Reading a minibinder interface on a clostridial metallo-hydrolase

The target is an MBL fold metallo-hydrolase from Clostridia, and the binder is a helical protein of 63 residues.

Target sequence: MEILKKVLLRPDLWALDEVGKTVMYLINGDDKALLIDTGFGLSDLKSIVRELCGEKEIMVVNSHGHVDHDSGNNQFDKVYIGRYDEPEAHLKIDDKEKKRVSDMFFDRYLAAGGKLDNWNPGPSGKVIPLRDNDMIDLGNYRLKVLETPGHSLGSIALLEEKKGWLFTGDSILTWEVWGQLERSAALTIYGDSMKKLVGIKDKVNAVFPAHWDEGRSPAGLKRYELSPDVLTIYADGIEKALESKQNWQDYPFRMGKEEKGGMMKCEYFTIGGIAFDPSRTGREEGEM

Starting design: MTKFEEFEKAAAEIVENDGLEEAVPKLHKAALDYMKEEGLIPYEAPDAYKVVNEGIGIHLKKQ

This is the structural model for those sequences.
């Protein structure tokens, strides 16, 4: 397995697959290139992106502020992130956190011959917040920033309206999205975000999630991309979970050694699903 | 039989006996029950999700 696999999805669009864990996307525009996410920082990402896009400016956007999406940020002079995740983009994880992350997530990296001593994650020297409806101009591609709180408070999606490309980070996956984290939004807010995306579904031809694992996807799906129907599946699925506890299942959750295990819930959709904290749905029982 | 093999058998029966709409939640419940019995979380049980997603894929091919 390559540490960073490059897959051409469209003439100017690459998927950059970091050991089958995080999928970054590169759009090679006429004036600028756009890199969406920086993964765990397990490779010389800047050199690889430079090879694909030449000498033009590389604009870096994090879909959200989690270690598997922002840890290569220190390879770039500046990064952009949704405003409500900006605090996370400044964090440098300490040695204890590095060990916890590597113990949990680096099985494929180590199997590919990766070495922990070569892993140096960290923030960029400059972090610039993005706001809802901000525009990113690459010359022949323009992307609209859509705030989609849910998985994290500052999660964003990026919509290129002409091609109908929607990059959703971790807001939509082929398995359960983690909405149970401390900095996850309430389930009602995540539901509102998915309804917002349904509202622009007629402009979307393909949805690109920031993770892909064939063992976690129904057999026969095209790798790295989903039908716009997934927007409706997520919006309807979250609303059903909010309307009734009948289909809630226990979701075992811990980070490392049984920390925070226990009382989370989940519900699965035809594609994907959600895990969530039942104490923070944003709806009072009996008020619905 | 191992606990995983019992789960695989239950999954195969669900795929055979139920349509897509009924099978999806039943397959996921079977996987979650297996994980709970083994003290696993979803990240630690990729093989269980492979079984689930192969089963769902069988039904998607029938459409």
């Amino acid at each position: 397995m390559e540490i960073l696999k490059k897959v051409l999805l469209r003439p100017d669009l690459w998927a950059l697959d970091e050991v089958g864990k995080t999928v970054m996307y590169l759009i090679n525009g006429d004036d600028k290139a756009l890199l969406i996410d920086t993964g765990f920082g397990l490779s010389d990402l800047k050199s690889i992106v430079r090879e694909l896009c030449g000498e033009k400016e590389i604009m870096v956007v994090n879909s959200h502020g989690h270690v598997d999406h922002d840890s290569g940020n220190n390879q770039f002079d500046k990064v952009y992130i949704g405003r409500y995740d900006e605090p996370e983009a400044h964090l440098k994880i300490d040695d204890k956190e590095k060990k916890r992350v590597s113990d949990m997530f680096f099985d494929r990296y180590l199997a590919a011959g990766g070495k922990l001593d070569n892993w140096n994650p960290g923030p960029s020297g400059k972090v610039i917040p993005l706001r809802d409806n901000d525009m990113i101009d690459l010359g022949n591609y323009r992307l609209k920033v859509l705030e989609t709180p849910g998985h994290s408070l500052g999660s964003i999606a990026l919509l290129e309206e002409k091609k109908g490309w929607l990059f959703t980070g971790d807001s939509i996956l082929t398995w359960e999205v983690w909405g149970q984290l401390e900095r996850s939004a309430a389930l009602t807010i995540y539901g509102d975000s998915m309804k917002k995306l349904v509202g622009i579904k007629d402009k979307v031809n393909a949805v690109f999630p920031a993770h892909w694992d064939e063992g976690r996807s129904p057999a026969g799906l095209k790798r790295y991309e989903l039908s716009p129907d997934v927007l409706t599946i997520y919006a309807d699925g979250i609303e059903k979970a909010l309307e009734s506890k009948q289909n809630w299942q226990d979701y075992p959750f811990r980070m490392g050694k049984e920390e925070k295990g226990g009382m989370m819930k989940c519900e699965y959709f035809t594609i994907g699903g959600i895990a969530f904290d039942p104490s923070r749905t944003g709806r009072e029982e009996g008020e619905m | 039989m191992t606990k995983f093999e019992e789960f695989e058998k239950a999954a195969a029966e669900i795929v055979e006996n139920d349509g897509l709409e009924e099978a999806v939640p039943k397959l996921h419940k079977a996987a979650l029950d297996y994980m709970k019995e083994e003290g696993l979380i979803p990240y630690e049980a990729p093989d269980a999700y492979k079984v689930v997603n192969e089963g769902i894929g069988i039904h998607l091919k029938k459409q």

All structures and binding effects here are computed, and none has been tested experimentally.

The binder's second helix sets His28, Leu32 and Lys36 against target Tyr268, Gln249 and Asp250, respectively. The following loop lies along target residues 251 to 254 and reaches Met104 and Phe105. The third helix follows the target loop around Arg216 and Pro218. Each design mutates the baseline, meaning the best binder so far.

Design 1. Leu60Pro replaces a third-helix leucine that only grazes target Pro218. The mutation is predicted to be strongly detrimental to binding, and no reliable pose emerges. So slight a contact hardly explains this; proline probably disrupts the helix.

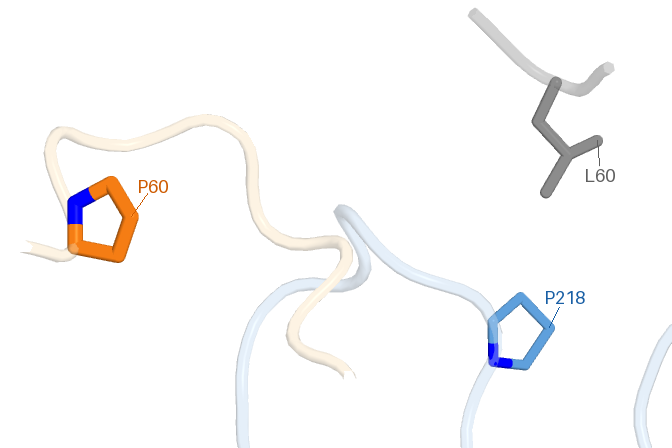
Leu60Pro overlaid on the baseline pose near target Pro218, with the old side chain gray, the new one orange and target residues blue. In every panel, a dashed line is a polar contact in that particular model; the text counts only contacts that most of the models share.

Design 2. Tyr43Ser changes the loop residue resting on target Met104 and Phe105. Predicted binding falls steeply, with no dependable placement. Serine is presumably too small and polar to cover this hydrophobic patch.

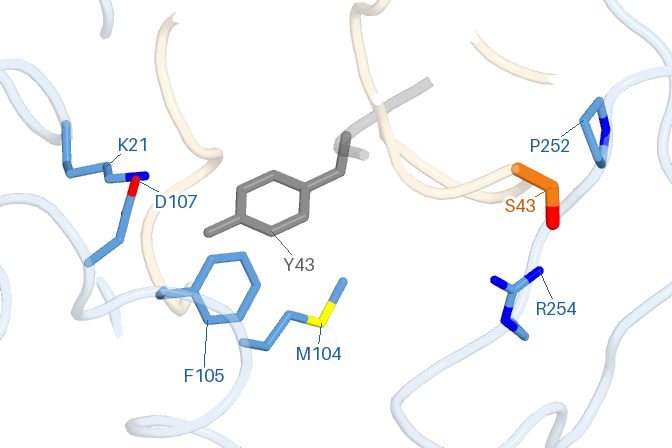
Tyr43Ser overlaid on the baseline pose beside target Met104 and Phe105.

Design 3. Tyr49Phe and Ile56Ala alter the third helix, where Tyr49 leans on target Arg216 and hydrogen-bonds to Tyr268, and Ile56 meets Pro218. With both in place, the target is expected to be engaged far worse than by the baseline. The pose is uncertain, and either the missing hydroxyl or the reduced bulk could be responsible.

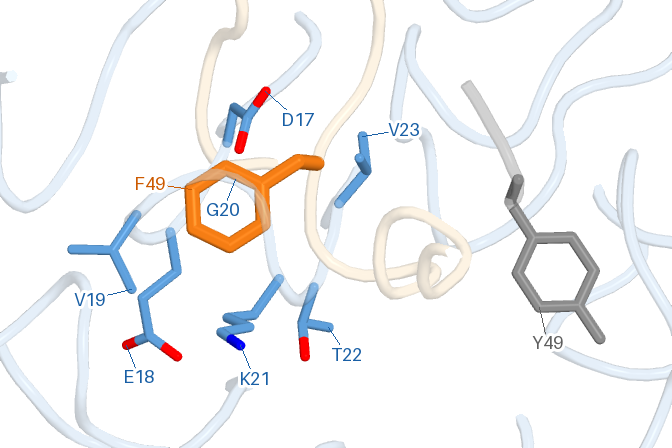
Tyr49Phe overlaid on the baseline pose, with target residues Asp17 through Val23.

Design 4. Glu44Gln neutralizes a loop residue salt-bridged to target Arg254, while Ile56Phe enlarges the side chain against Pro218. This binder is modeled as binding much more loosely, without a credible pose. Lost charge pairing and crowding are both possible causes.

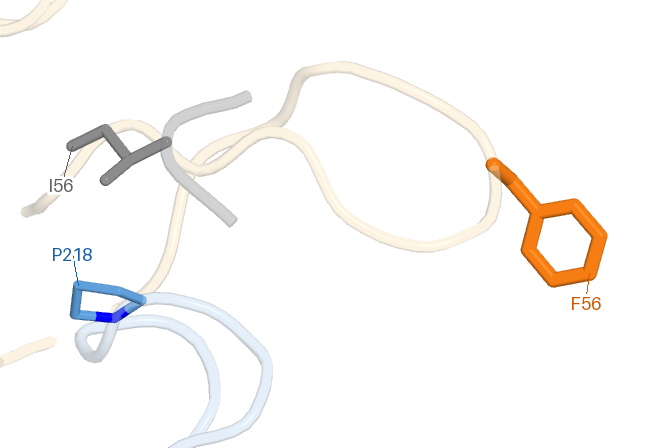
Ile56Phe overlaid on the baseline pose near target Pro218.

Design 5. Ile41Val shortens a loop residue touching target Pro252, Phe253 and Arg254, and Glu44Val removes the partner of Arg254. The pair is predicted to be detrimental. Val41 merely brushes Pro252, Val44 makes no lasting contact, and binder Lys50 and Asn53 lose their hydrogen bonds to target Gly215. The loop's grip seems to loosen, though neither mutation can be singled out.

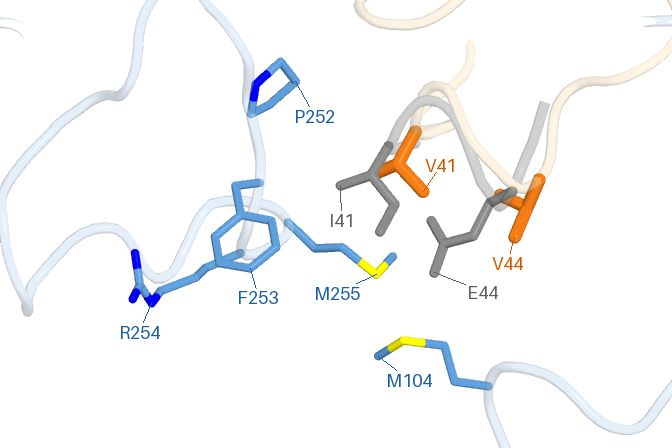
Ile41Val and Glu44Val with target Pro252, Phe253 and Arg254.

Design 6. Ile56Phe now comes alone, at the contact with target Pro218. Computed binding drops sharply, and no convincing pose remains. The ring may fit poorly here, and this mutation could by itself account for design 4.

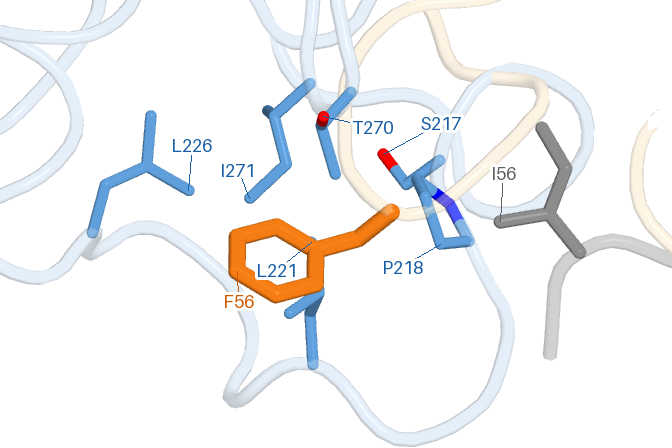
Ile56Phe overlaid on the baseline pose near target Ser217, Pro218 and Leu221.

Design 7. Pro42Val replaces the loop proline lying against target Tyr251 and Pro252. The target is predicted to be engaged far less well, with no settled placement. Proline restricts the backbone, so it may hold the neighboring side chains in position.

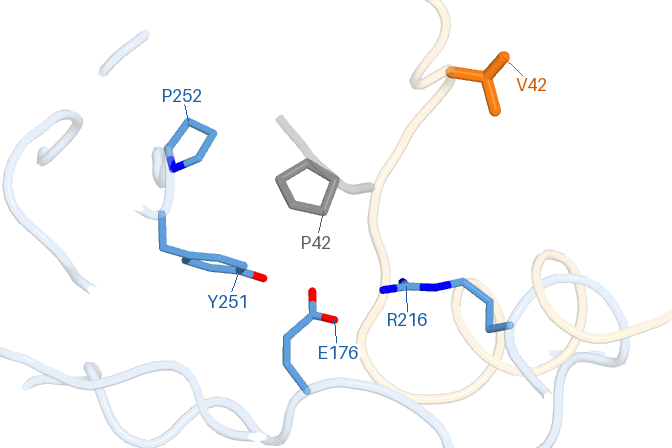
Pro42Val overlaid on the baseline pose beside target Tyr251 and Pro252.

Design 8. Lys36Arg changes the second-helix residue that forms a salt bridge with target Asp250. Much looser binding is expected, and the model finds no trustworthy pose. Charge is preserved, so the contacts offer no clear explanation.

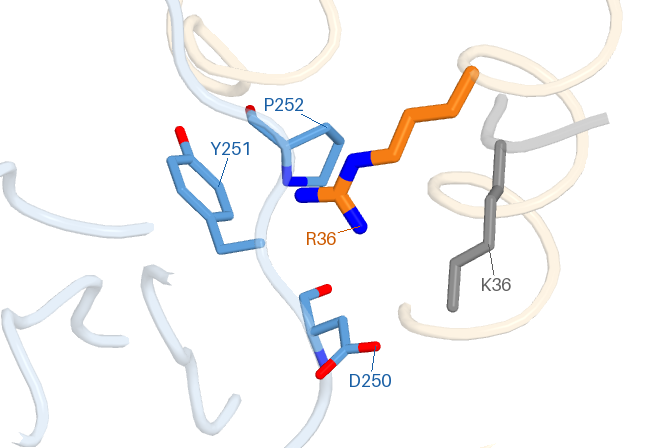
Lys36Arg overlaid on the baseline pose near target Asp250.

Design 9. Leu32Phe puts a ring where the second helix meets target Gln249. The predicted effect on binding is severely detrimental, leaving the pose unresolved. Phenylalanine may be too bulky or rigid for this space.

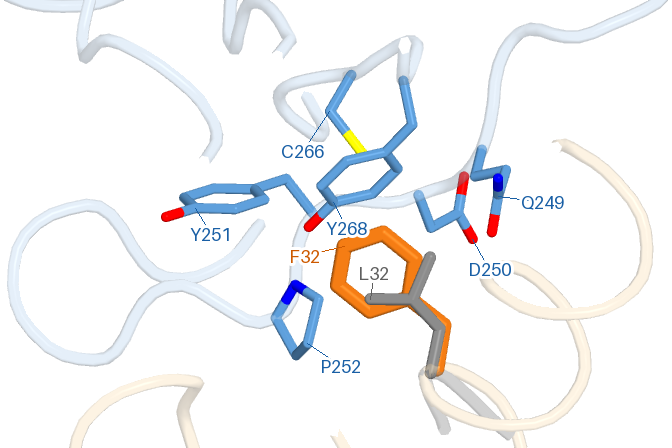
Leu32Phe among target Gln249, Tyr251 and Tyr268.

Design 10. Tyr43Trp enlarges the aromatic residue on target Met104 and Phe105. Predicted binding rises. Trp43 touches target Met104, Trp178 and Arg216, and the backbone of binder Pro42 gains a hydrogen bond to Arg216. The broader indole probably spans a surface that tyrosine covers only partly and serine cannot reach. This becomes the baseline.

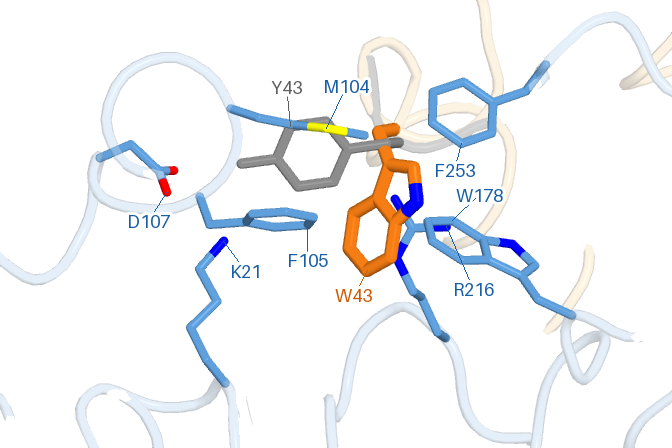
Tyr43Trp with target Met104, Phe105, Trp178 and Arg216.

Design 11. Lys36Val replaces a lysine that now only skims target Asp250. The modeled binder engages the target far worse than the baseline and has no reliable pose. That faint contact explains little. Since arginine also fares badly, lysine's particular shape and flexibility may matter.

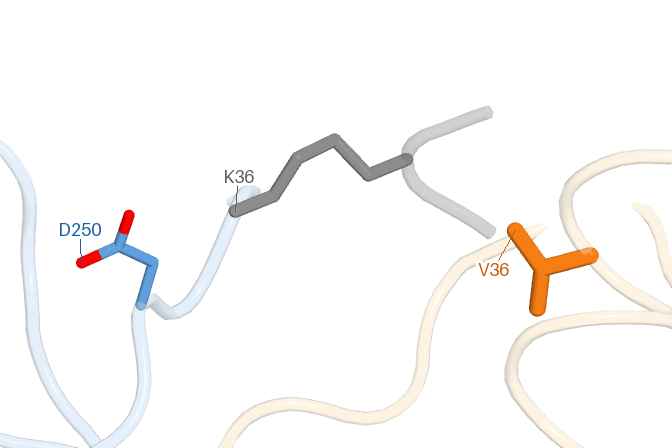
Lys36Val overlaid on the baseline pose near target Asp250.

Design 12. Ile41Tyr changes a loop residue that currently rests on target Pro252. This binder is predicted to bind more tightly. Tyr41 lies against target Phe253, plausibly a favorable pairing of aromatic rings. Binder Pro25 gains contacts with target Asn247 and Gln249, and Lys29 reaches Gln249, while Val24 leaves target Thr270 and Pro42 leaves Arg216 and Tyr251. The benefit may therefore partly reflect a shift in seating. The baseline now carries Tyr41 and Trp43.

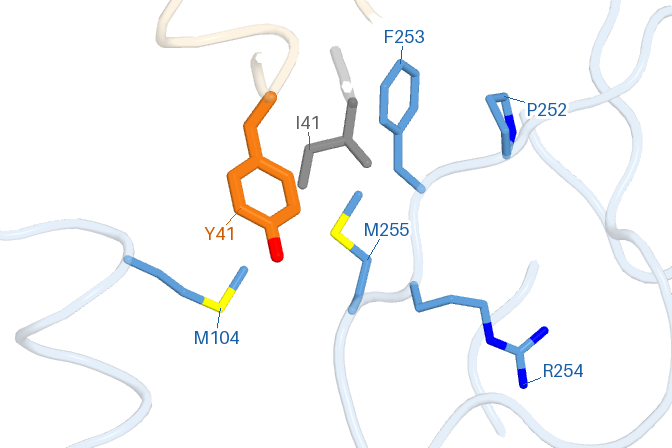
Ile41Tyr beside target Pro252, Phe253 and Arg254.

Design 13. Leu32Ser shrinks a residue now nestled among target Gln249, Phe253 and Tyr268. For predicted binding, it is highly detrimental. Ser32 holds no stable contact, and despite gains elsewhere, binder Met35 and Lys36 come away from target Phe253 and Pro252. Taken with design 9, this suggests a space suited to a medium-sized aliphatic side chain.

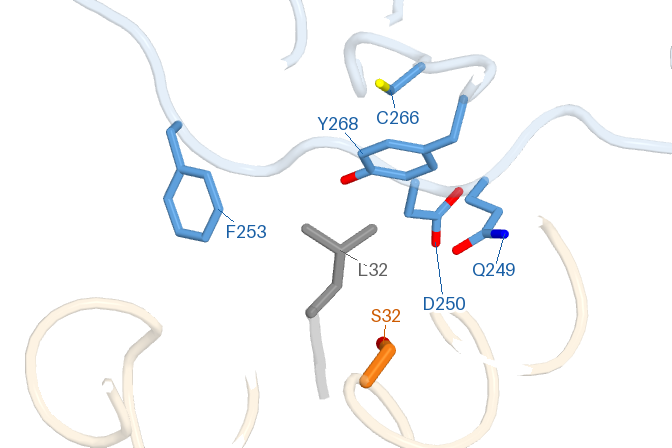
Leu32Ser among target Gln249, Phe253 and Tyr268.

Design 14. Pro46Ile replaces a third-helix residue on target Gly215. It comes with Tyr49Phe, at a tyrosine that now touches target Trp175 and Arg216 and hydrogen-bonds to Glu176 and Arg216. Computed binding goes down. Both new side chains touch Arg216, but Phe49 loses Trp175 and cannot form those hydrogen bonds. The missing hydroxyl is a likely contributor, although Pro46Ile may share the cost.

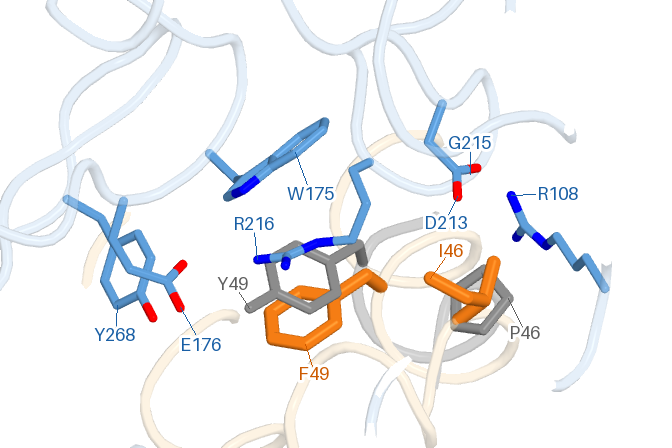
Pro46Ile and Tyr49Phe near target Trp175, Glu176, Gly215 and Arg216.

Design 15. Tyr49Lys puts a flexible cation in place of the ring that meets target Trp175, Glu176 and Arg216. Predicted engagement is far poorer than the baseline's. Lys49 forms a salt bridge with Glu176 but gives up the other contacts, and binder Trp43 loses its hydrogen bond to the target Met104 backbone. Charge pairing apparently cannot replace the ring and hydroxyl together.

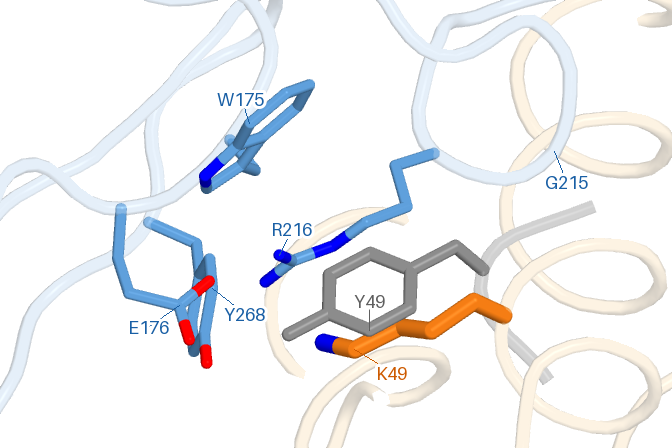
Tyr49Lys with target Trp175, Glu176 and Arg216.

Design 16. Pro25Ile changes a second-helix residue that touches target Asn247 and hydrogen-bonds through its backbone to Gln249. Binding is expected to be about the same. Ile25 keeps both interactions while other contacts reshuffle, probably because a backbone bond depends little on the side chain. The baseline keeps Pro25.

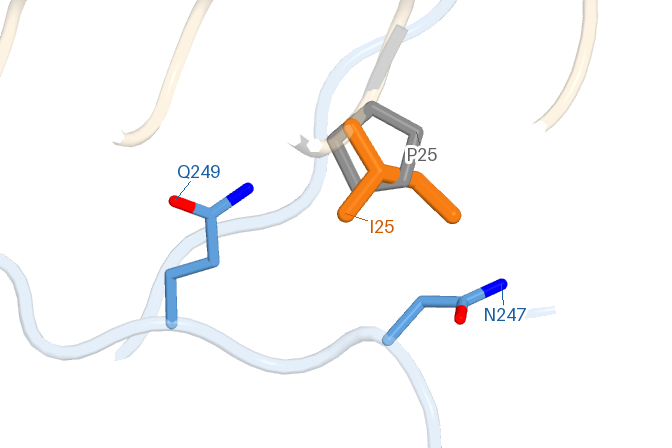
Pro25Ile beside target Asn247 and Gln249.

Design 17. Ala10Glu alters a first-helix residue with no persistent target contact, and Pro25Arg revisits the position by target Asn247 and Gln249. Together they are predicted to be beneficial. Arg25 retains the earlier interactions and also lies against Gln249, while Glu10 stays off the interface. Arginine's long, polar side chain may suit these amides, but an indirect effect of Glu10 cannot be excluded. Both are kept.

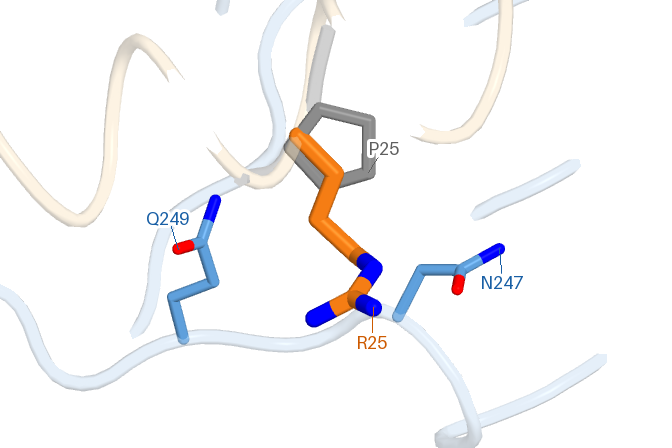
Pro25Arg beside target Asn247 and Gln249.

Design 17 is the best overall, carrying Ala10Glu, Pro25Arg, Ile41Tyr and Tyr43Trp. It has a confidently modeled interface and is predicted to bind far better than the starting design.

Final design: MTKFEEFEKEAAEIVENDGLEEAVRKLHKAALDYMKEEGLYPWEAPDAYKVVNEGIGIHLKKQ

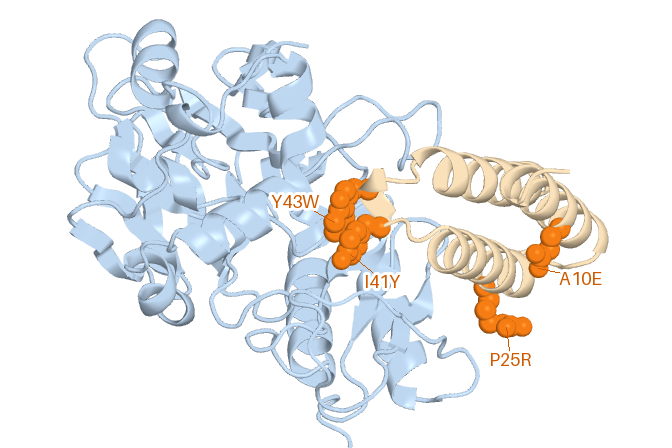
The final complex, with the target pale blue, the binder pale orange and side chains that differ from the start as orange spheres.

The predictions favor large aromatics in the binder's loop: tryptophan at 43, against target Met104, Phe105 and Trp178, and tyrosine at 41, against Phe253, with proline between them. In the third helix they favor tyrosine at 49, whose ring and hydroxyl together serve target Trp175, Glu176 and Arg216, and isoleucine over phenylalanine at 56.

Along the second helix, they favor leucine at 32, against target Tyr251 and Tyr268, and lysine at 36, by Pro252. Position 25 is more permissive, with arginine favored in the company of Glu10. They argue against shrinking residues 32 or 43 to serine, putting phenylalanine at 32, trading Tyr49 for a positive charge, replacing Lys36 with arginine or valine, or inserting proline late in the third helix.